# Redesigning a Minibinder Against a DUF218 Domain-Containing Protein

The target is a DUF218 domain-containing protein from Cyanophyceae.

Target sequence: MVSHVVVTEGLVFREDLAQHYFLSNYFEAVLKQVLKQVSETEKVYISPGNCFDCPESEEDYAAKYLINSRPELKVFVPKTIKDRPYLDTFDNARLLRKWLEQQEQWPLGEVILYCNKPHALRSQLMFKLCGYNVQQVMTSYPELANRTMPLRLVFYHYLPAHLLYELVALVYNVIRFYQSKNSLKN
Starting minibinder sequence: QELPEFDSLLDARNYGIDLIQGGAPPDPEIRRRLEHAVDSMERLAEDPTDRMMYETFRRYVESYLASL

Computed backbone of the complex, before any changes:
């Protein structure tokens, strides 16, 4: 039985829907893929993410989305101490693992990882480096029509800037992994 | 007739899902355990997300029990 792991992919402000913050189109596309692929008996783990000045976190909004759509799903939202002001993909993998260890559920068996298509390499690498048995990466990418986006997400829309961003982020996450390697041993 | 105690809303929810997925007919004991899980979720709900999770699960359990 495989475990499904969701990479958190951002929040945006949506005043037109009577809500101040909402799942980004990227994150919603990822969650729609989860709803299509997960069977009723399988478990879904949502990695810890950021709040982006919202009342709740990325993982809380994602859990609401999944449960409202398929209330029979076993959805796990980690209750971890977020030890940095901004969590990146390495933090998503690292903090979820720490929570799974506390719950005596580590290691997971085979993992299907869900993320945006541009994120796939970095997400797969960071989760594998954190010890996850990633068997498959299910990627999603939304249609771009009618978008309003925070500045921090604009890099995903411009191919050269997007590639540069992913390269820089990959190097930074690898450096962070080696800096934290001794704490994982402890 | 011991009923489990839960540390979190999601643990109570997962307990209820496991009962439903176990396939046992909803005899009075299964009904009692499902109602306990739902009541535990109500008591453990602290923020608006928790309350929505509780309400959604309560309706799911009610639909399940009514379908049998």
């Amino acid at each position: 039985m495989v475990s499904h792991v969701v990479v958190t992919e951002g929040l945006v402000f949506r005043e037109d829907l009577a809500q101040h913050y909402f799942l980004s189109n990227y994150f919603e596309a990822v969650l729609k893929q989860v709803l299509k692929q997960v069977s009723e008996t399988e478990k879904v783990y949502i990695s810890p993410g950021n709040c982006f000045d919202c009342p709740e976190s990325e993982e809380d909004y994602a859990a609401k989305y999944l449960i409202n759509s398929r209330p029979e799903l076993k959805v796990f939202v980690p209750k971890t101490i977020k030890d940095r002001p901004y969590l990146d993909t390495f933090d998503n993998a690292r903090l979820l693992r720490k929570w799974l260890e506390q719950q005596e559920q580590w290691p997971l068996g085979e993992v299907i990882l869900y993320c945006n298509k541009p994120h796939a390499l970095r997400s797969q690498l960071m989760f594998k480096l954190c010890g996850y048995n990633v068997q498959q990466v299910m990627t999603s990418y939304p249609e771009l029509a009618n978008r309003t986006m925070p500045l921090r997400l604009v890099f995903y829309h411009y191919l050269p800037a997007h590639l540069l961003y992913e390269l820089v982020a990959l190097v930074y996450n690898v450096i962070r992994f080696y800096q934290s390697k001794n704490s994982l041993k402890n | 007739q011991e009923l489990p105690e839960f540390d979190s809303l999601l643990d109570a929810r997962n307990y209820g899902i496991d009962l439903i997925q176990g396939g046992a007919p909803p005899d009075p004991e299964i009904r009692r355990r499902l109602e306990h899980a739902v009541d535990s979720m109500e008591r453990l709900a602290e923020d608006p997300t928790d309350r929505m999770m509780y309400e959604t699960f309560r309706r799911y359990v009610e639909s399940y029990l009514a379908s049998l």

Nobody has measured binding here: the structures, contacts and effects described below are all computed by a structure prediction model.

1. The first candidate carries D to Q at position 50, in helix 3 of the binder. By the model it is about as likely to bind as the parent, which is kept. D50 has no steady contact with the target, and neither does Q50, so exchanging a charged side chain for a neutral one probably alters little here. Elsewhere, the binder's N14 gains an H-bond to the backbone of the target's V75, and M53 touches K64, without a visible benefit.

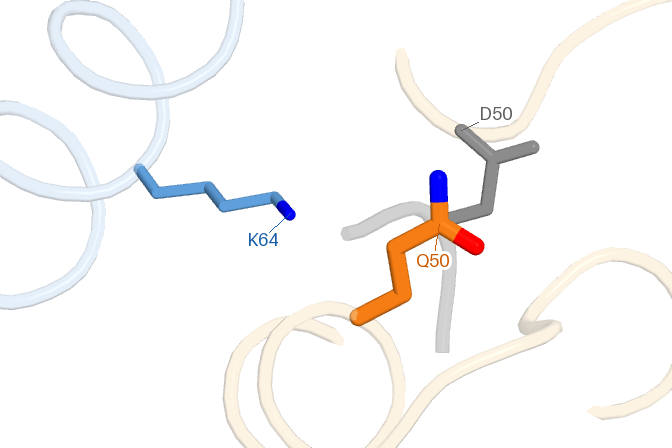
D to Q at position 50, with the old side chain in gray, the new one in orange and the target's K64 in blue. Dashes in these pictures mark polar contacts in a single prediction; the text counts only contacts that most of the models share.

2. Two mutations come together: R to W at position 13, in helix 1, and Y to F at position 60, in helix 3. This candidate is less likely to bind, by the model, and the parent stays. R13 lies against the target's I67 and H-bonds to the backbone of P71 and L73, while Y60 rests on P71 and E72. Neither replacement settles into a reliable position. W cannot supply R's positive charge, which may contribute, but the pair leaves the share of each mutation open.

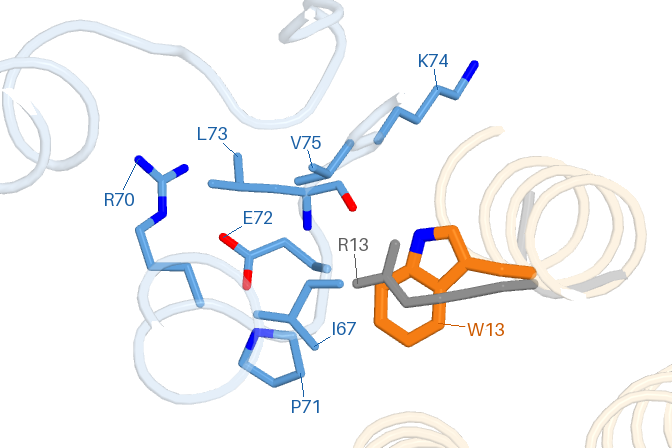
R to W at position 13, laid onto the earlier pose, near the target's I67, P71 and L73.

3. The next candidate has Q to E at position 21, in helix 1. The predicted effect is negative, and the parent is unchanged. Q21 H-bonds to the backbone of the target's E40; E21 has no dependable placement and that bond is not seen. The new side chain is similar in size but negatively charged, and an acidic neighbor such as E40 is a plausible reason for the poorer fit.

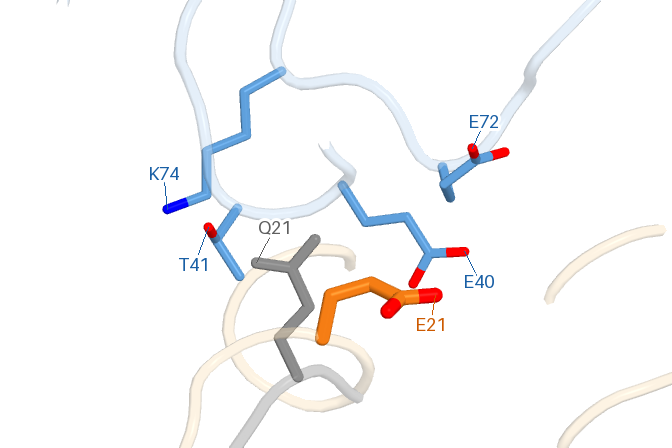
Q to E at position 21, laid onto the earlier pose, near the target's E40 and E72.

4. Here the mutation is L to Y at position 10, in helix 1. The candidate is expected to be a far stronger binder, and it becomes the parent. L10 touches only the target's V77. Y10 keeps that contact, reaches A63 and I67, and H-bonds to D60. An aromatic ring with a hydroxyl plausibly suits a patch that is mostly nonpolar with an acid beside it. Other contacts shift too: the backbone of the binder's D7 H-bonds to K79, N14 bonds to the backbone of V75, and D47 forms a salt bridge with K64, while M52 leaves K64.

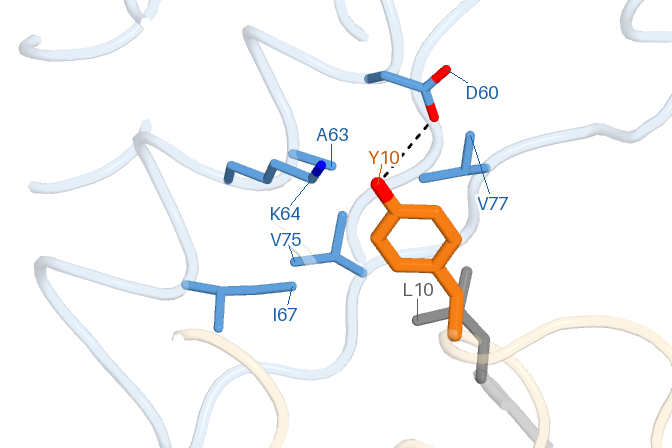
L to Y at position 10, with the target's D60, A63, I67 and V77.

5. This candidate takes M to E at position 53, in helix 3. It is predicted to impair binding severely, so the Y10 parent is retained. M53 sits against the target's K64 and I67; E53 keeps K64 but loses I67. A charged group is likely a poor partner for nonpolar I67, even with a lysine close by. The disturbance spreads: Y10 loses its H-bond to D60, T56 leaves P71, and Y60 leaves E72.

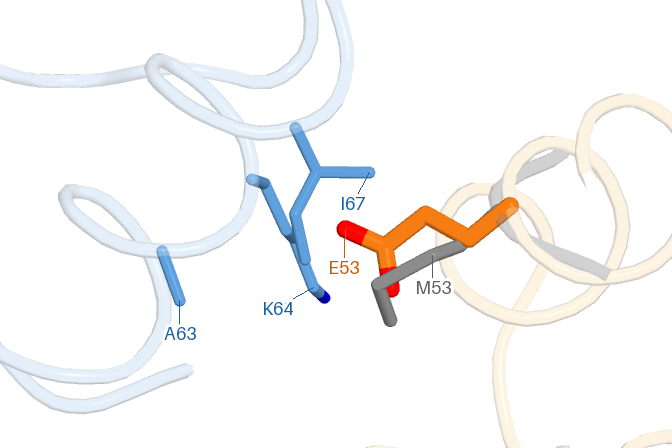
M to E at position 53, with the target's A63, K64 and I67.

6. Position 13 changes again, now from R to A. By the model this candidate is much less likely to bind, and the parent is kept. R13 still contacts I67 and H-bonds to the backbone of the target's P71 and L73. A13 is not placed reliably and shows none of this. Its short, nonpolar side chain can offer neither R's reach nor its charge, which probably accounts for much of the loss.

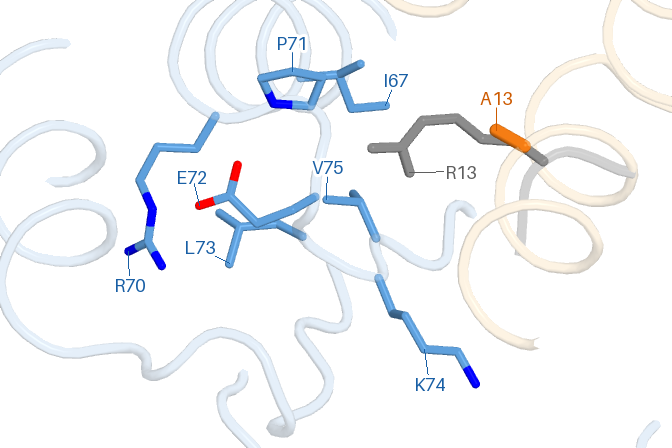
R to A at position 13, near the target's I67, P71 and L73.

7. The mutation is S to I at position 8, in the loop just before helix 1. The predicted effect is strongly negative, and the parent stays. S8 has no steady contact, and I8 only grazes the target's Q103. The changes lie mostly elsewhere: the D7 backbone loses its H-bond to K79, Y10 loses I67, and D47 loses its salt bridge with K64. I17, T49 and M52 each pick up a contact, with E72, D60 and K64 respectively. These shifts accompany the drop but do not fully explain its size.

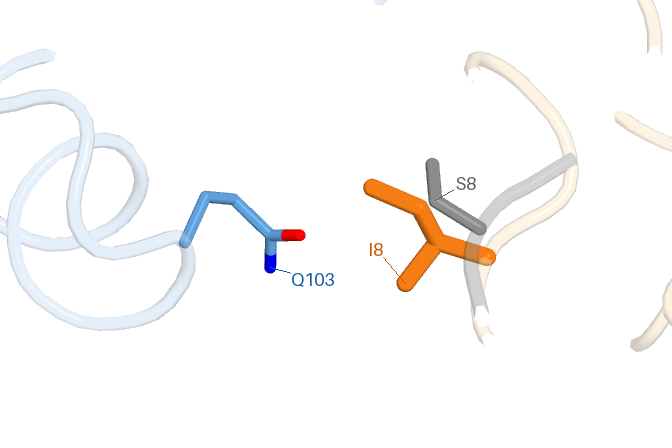
S to I at position 8, with the old binder laid onto the new pose, near the target's Q103.

8. Two mutations in helix 1 are combined: N to W at position 14 and I to H at position 17. The candidate is expected to be a far weaker binder and is not carried forward. N14 touches the target's K74 and H-bonds to the backbone of V75; I17 also lies on K74. Neither W14 nor H17 finds a trustworthy position. Bulky W lacks the amide of N, a likely handicap, though the result cannot be divided between the two changes.

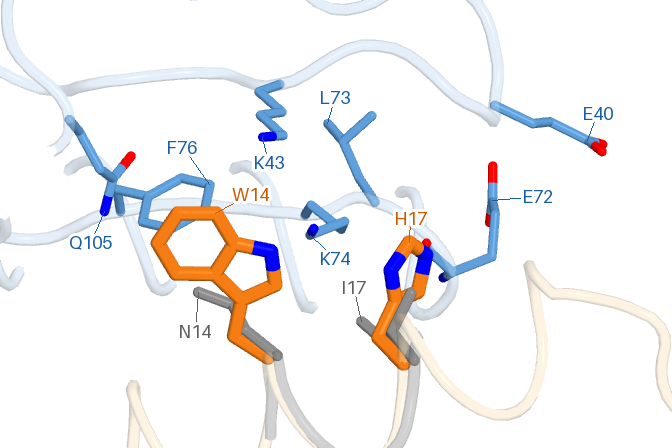
N to W at position 14 and I to H at position 17, laid onto the earlier pose, near the target's E72, K74 and F76.

9. At position 10, Y becomes F. This candidate is less likely to bind, by the model, and Y10 remains in the parent. F10 holds on to the target's V77 but loses the H-bond to D60 and the contacts with A63 and I67. F is Y without its hydroxyl, so the missing polar group probably matters. The D7 backbone also loses K79, and T49 loses its H-bond to K64.

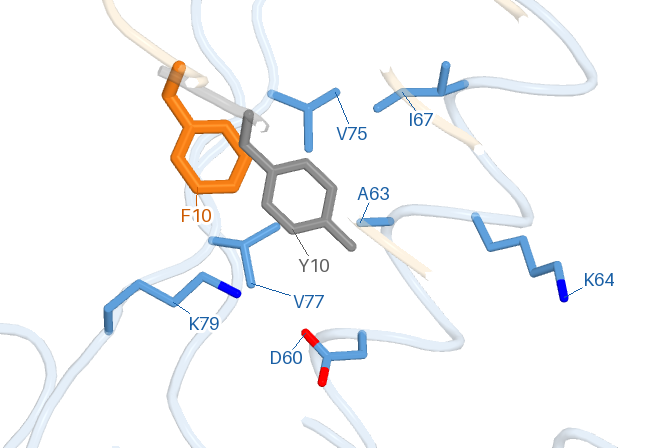
Y to F at position 10, with the target's D60, A63, I67 and V77.

10. Position 21 is revisited with Q to L. Binding is predicted to be greatly impaired, and the parent keeps Q21. Q21 H-bonds to the backbone of the target's E40, whereas L21 has no settled placement. L is close to Q in size but cannot H-bond through its side chain, so lost polarity is a reasonable explanation.

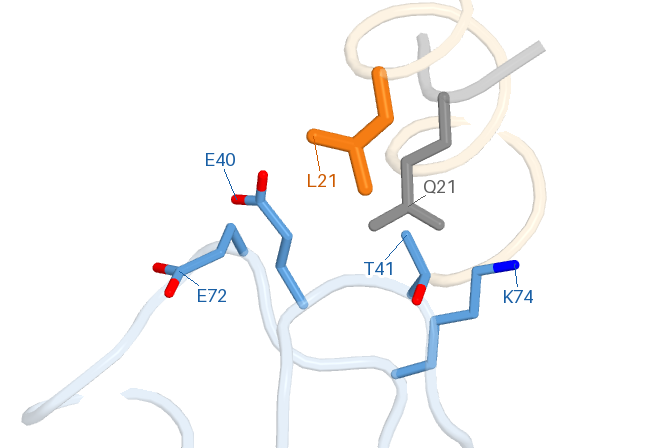
Q to L at position 21, near the target's E40 and E72.

11. Q to E at position 21 is tried again, this time in the parent that carries Y10. The predicted effect is strongly negative, and Q21 stays. E21 makes only slight contact with the target's E40 and E72, and the H-bond to the backbone of E40 is gone. Placing a negative charge near two acidic residues is probably unfavorable. In helix 3, T56 also loses its contact with P71.

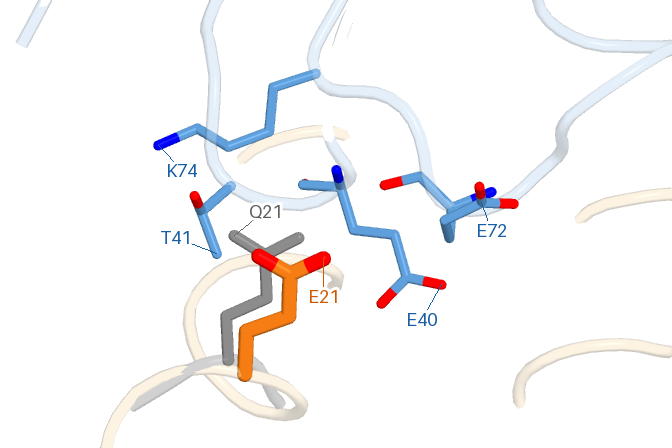
Q to E at position 21 in the Y10 parent, near the target's E40 and E72.

12. The same position now goes from Q to S. This candidate is expected to be a weaker binder, and the parent is unchanged. S21 has no steady contact with the target, so the H-bond to the backbone of E40 disappears. S is polar and uncharged like Q, but much shorter; insufficient reach is the likely problem.

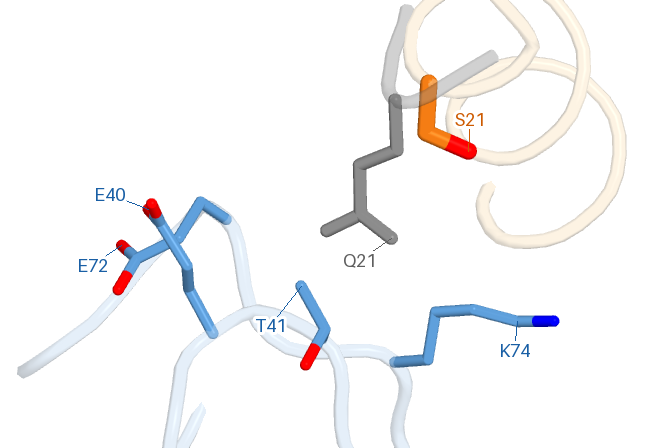
Q to S at position 21, near the target's E40 and E72.

13. At position 13, R is replaced by Q. The candidate is far less likely to bind, by the model, and R13 is retained. Q13 has no reliable position, and R13's contact with I67 and H-bonds to the backbone of the target's P71 and L73 are not reproduced. Q is polar but neutral, which suggests that polarity without a positive charge is not enough here.

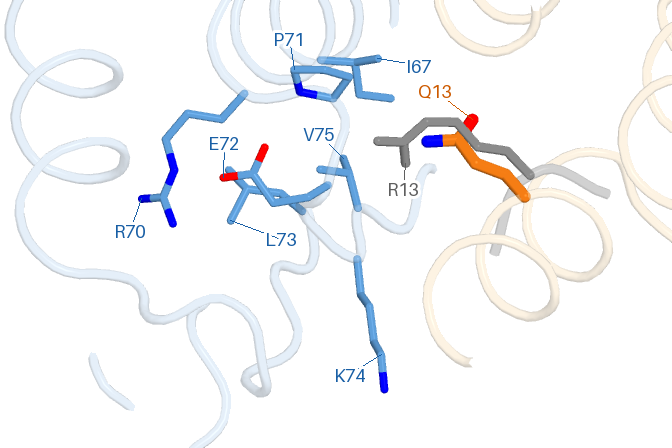
R to Q at position 13, near the target's I67, P71 and L73.

14. The mutation is D to Y at position 18, in helix 1. It is predicted to impair binding by a large margin, and the parent stays. D18 touches the target's K74 and forms a salt bridge with it. Y18 is not placed with confidence. An aromatic side chain cannot replace a negative charge facing a lysine, and that lost pairing probably weighs heavily.

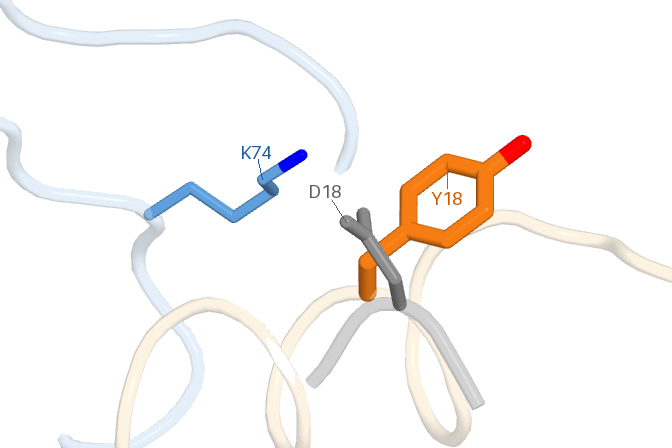
D to Y at position 18, laid onto the earlier pose, near the target's K74.

15. In helix 3, T becomes H at position 49. The predicted effect is negative, and the parent keeps T49. T49 touches the target's H20 and K64 and H-bonds to E56 and K64. H49 retains only the contact with K64. Although H is also polar, its larger ring may be less suited to this compact set of contacts.

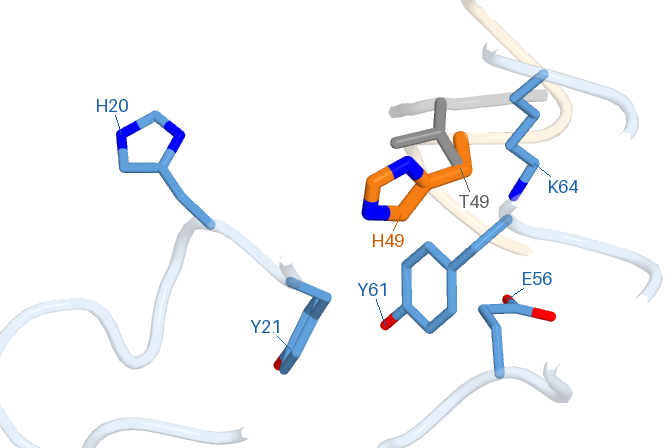
T to H at position 49, near the target's H20, E56 and K64.

16. Position 13 now changes from R to K. This candidate is more likely to bind, by the model, and becomes the parent. K13 preserves the contact with I67 and the H-bonds to the backbone of the target's P71 and L73, and also lies against P71. Keeping a long, positively charged side chain plausibly preserves what the site needs, though the gain over R is less clearly explained. Nearby, I17 reaches E72, and T56 both touches N68 and H-bonds to it.

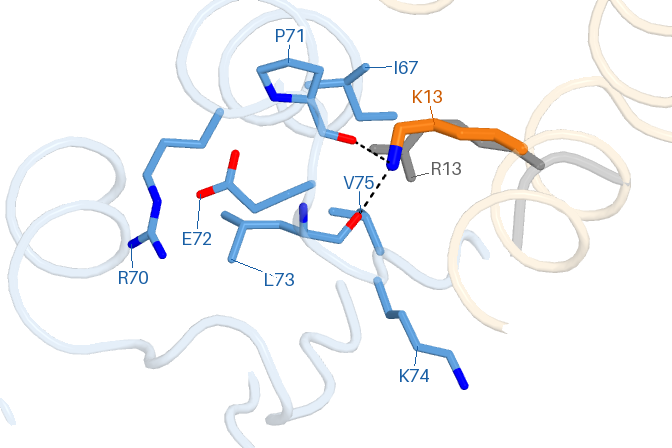
R to K at position 13, with the target's I67, P71 and L73.

17. Two mutations arrive together: I to V at position 17, in helix 1, and D to S at position 47, in the loop before helix 3. The predicted effect is positive, and this candidate becomes the parent. V17 keeps the target's E72 and K74. D47 had a salt bridge with K64 but sat near E56, another acid; S47 H-bonds to E56 instead. Relief of that repulsion may help, but the two contributions cannot be separated. Q21 gains an H-bond to the backbone of E72, while the D7 backbone loses K79.

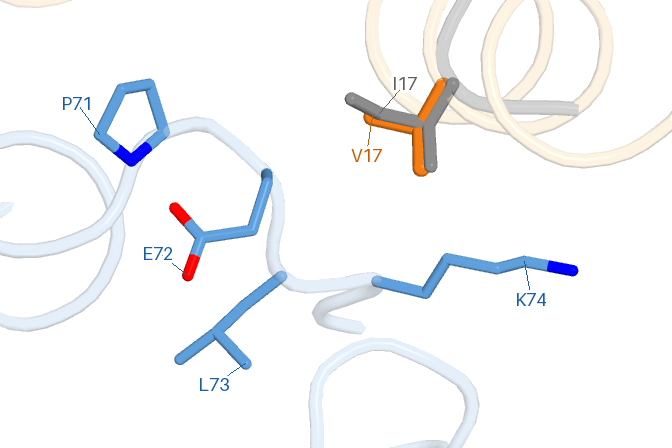
I to V at position 17, with the target's E72 and K74.

18. The mutation is F to W at position 57, in helix 3. The candidate is predicted to bind about as well as the parent, which remains in place. Both F57 and W57 only skim the target's P71, so the larger aromatic ring probably has little to act on. The D7 backbone regains its H-bond to K79 and N14 touches K74, with no clear advantage.

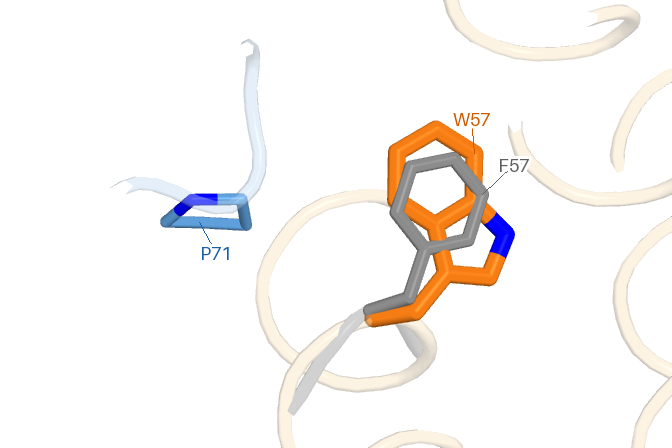
F to W at position 57, near the target's P71.

The best design is therefore the parent from candidate 17, with Y10, K13, V17 and S47. The model expects it to be a far stronger binder than the starting design.

Final minibinder sequence: QELPEFDSLYDAKNYGVDLIQGGAPPDPEIRRRLEHAVDSMERLAESPTDRMMYETFRRYVESYLASL

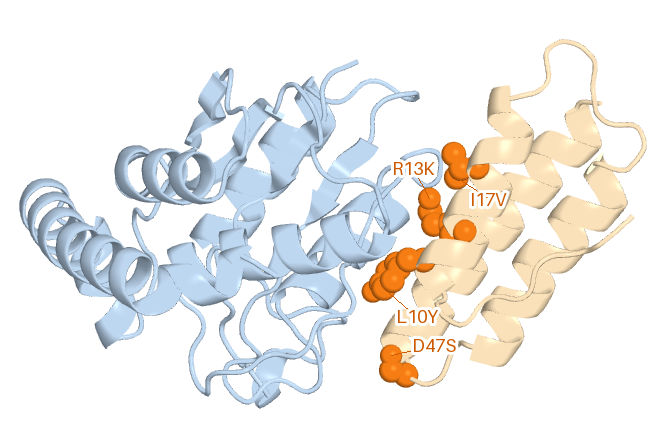
The whole final complex, with the target in pale blue, the binder in pale orange and the side chains that differ from the start as orange spheres.

## What this target wants from a binder

The predictions favor an interface carried by helices 1 and 3. Position 10 wants an aromatic ring with a hydroxyl: Y outranks both L and F beside D60, A63, I67 and V77. Position 13 wants a long, positive side chain that reaches the backbone of P71 and L73; K is preferred to R, while A and Q are strongly disfavored. Position 21 wants Q, since E, L and S all lose its H-bond to the backbone of E40.

An acid at position 18 suits K74, and Y does not replace it. In helix 3, M53 offers an uncharged surface to I67, where E fails, and T49 serves H20, E56 and K64 better than H.

Some lessons stay tentative. V17 and S47 were tested only as a pair, as were W14 with H17 and W13 with F60, so the separate effects of V17, S47, W14, H17 and F60 are unknown. Positions 50 and 57 tolerated the single changes tried, each in its own parent. The predictions advise against adding acids near E40 and E72, removing the positive charge at position 13, or placing I at position 8, although the contacts explain that last result poorly.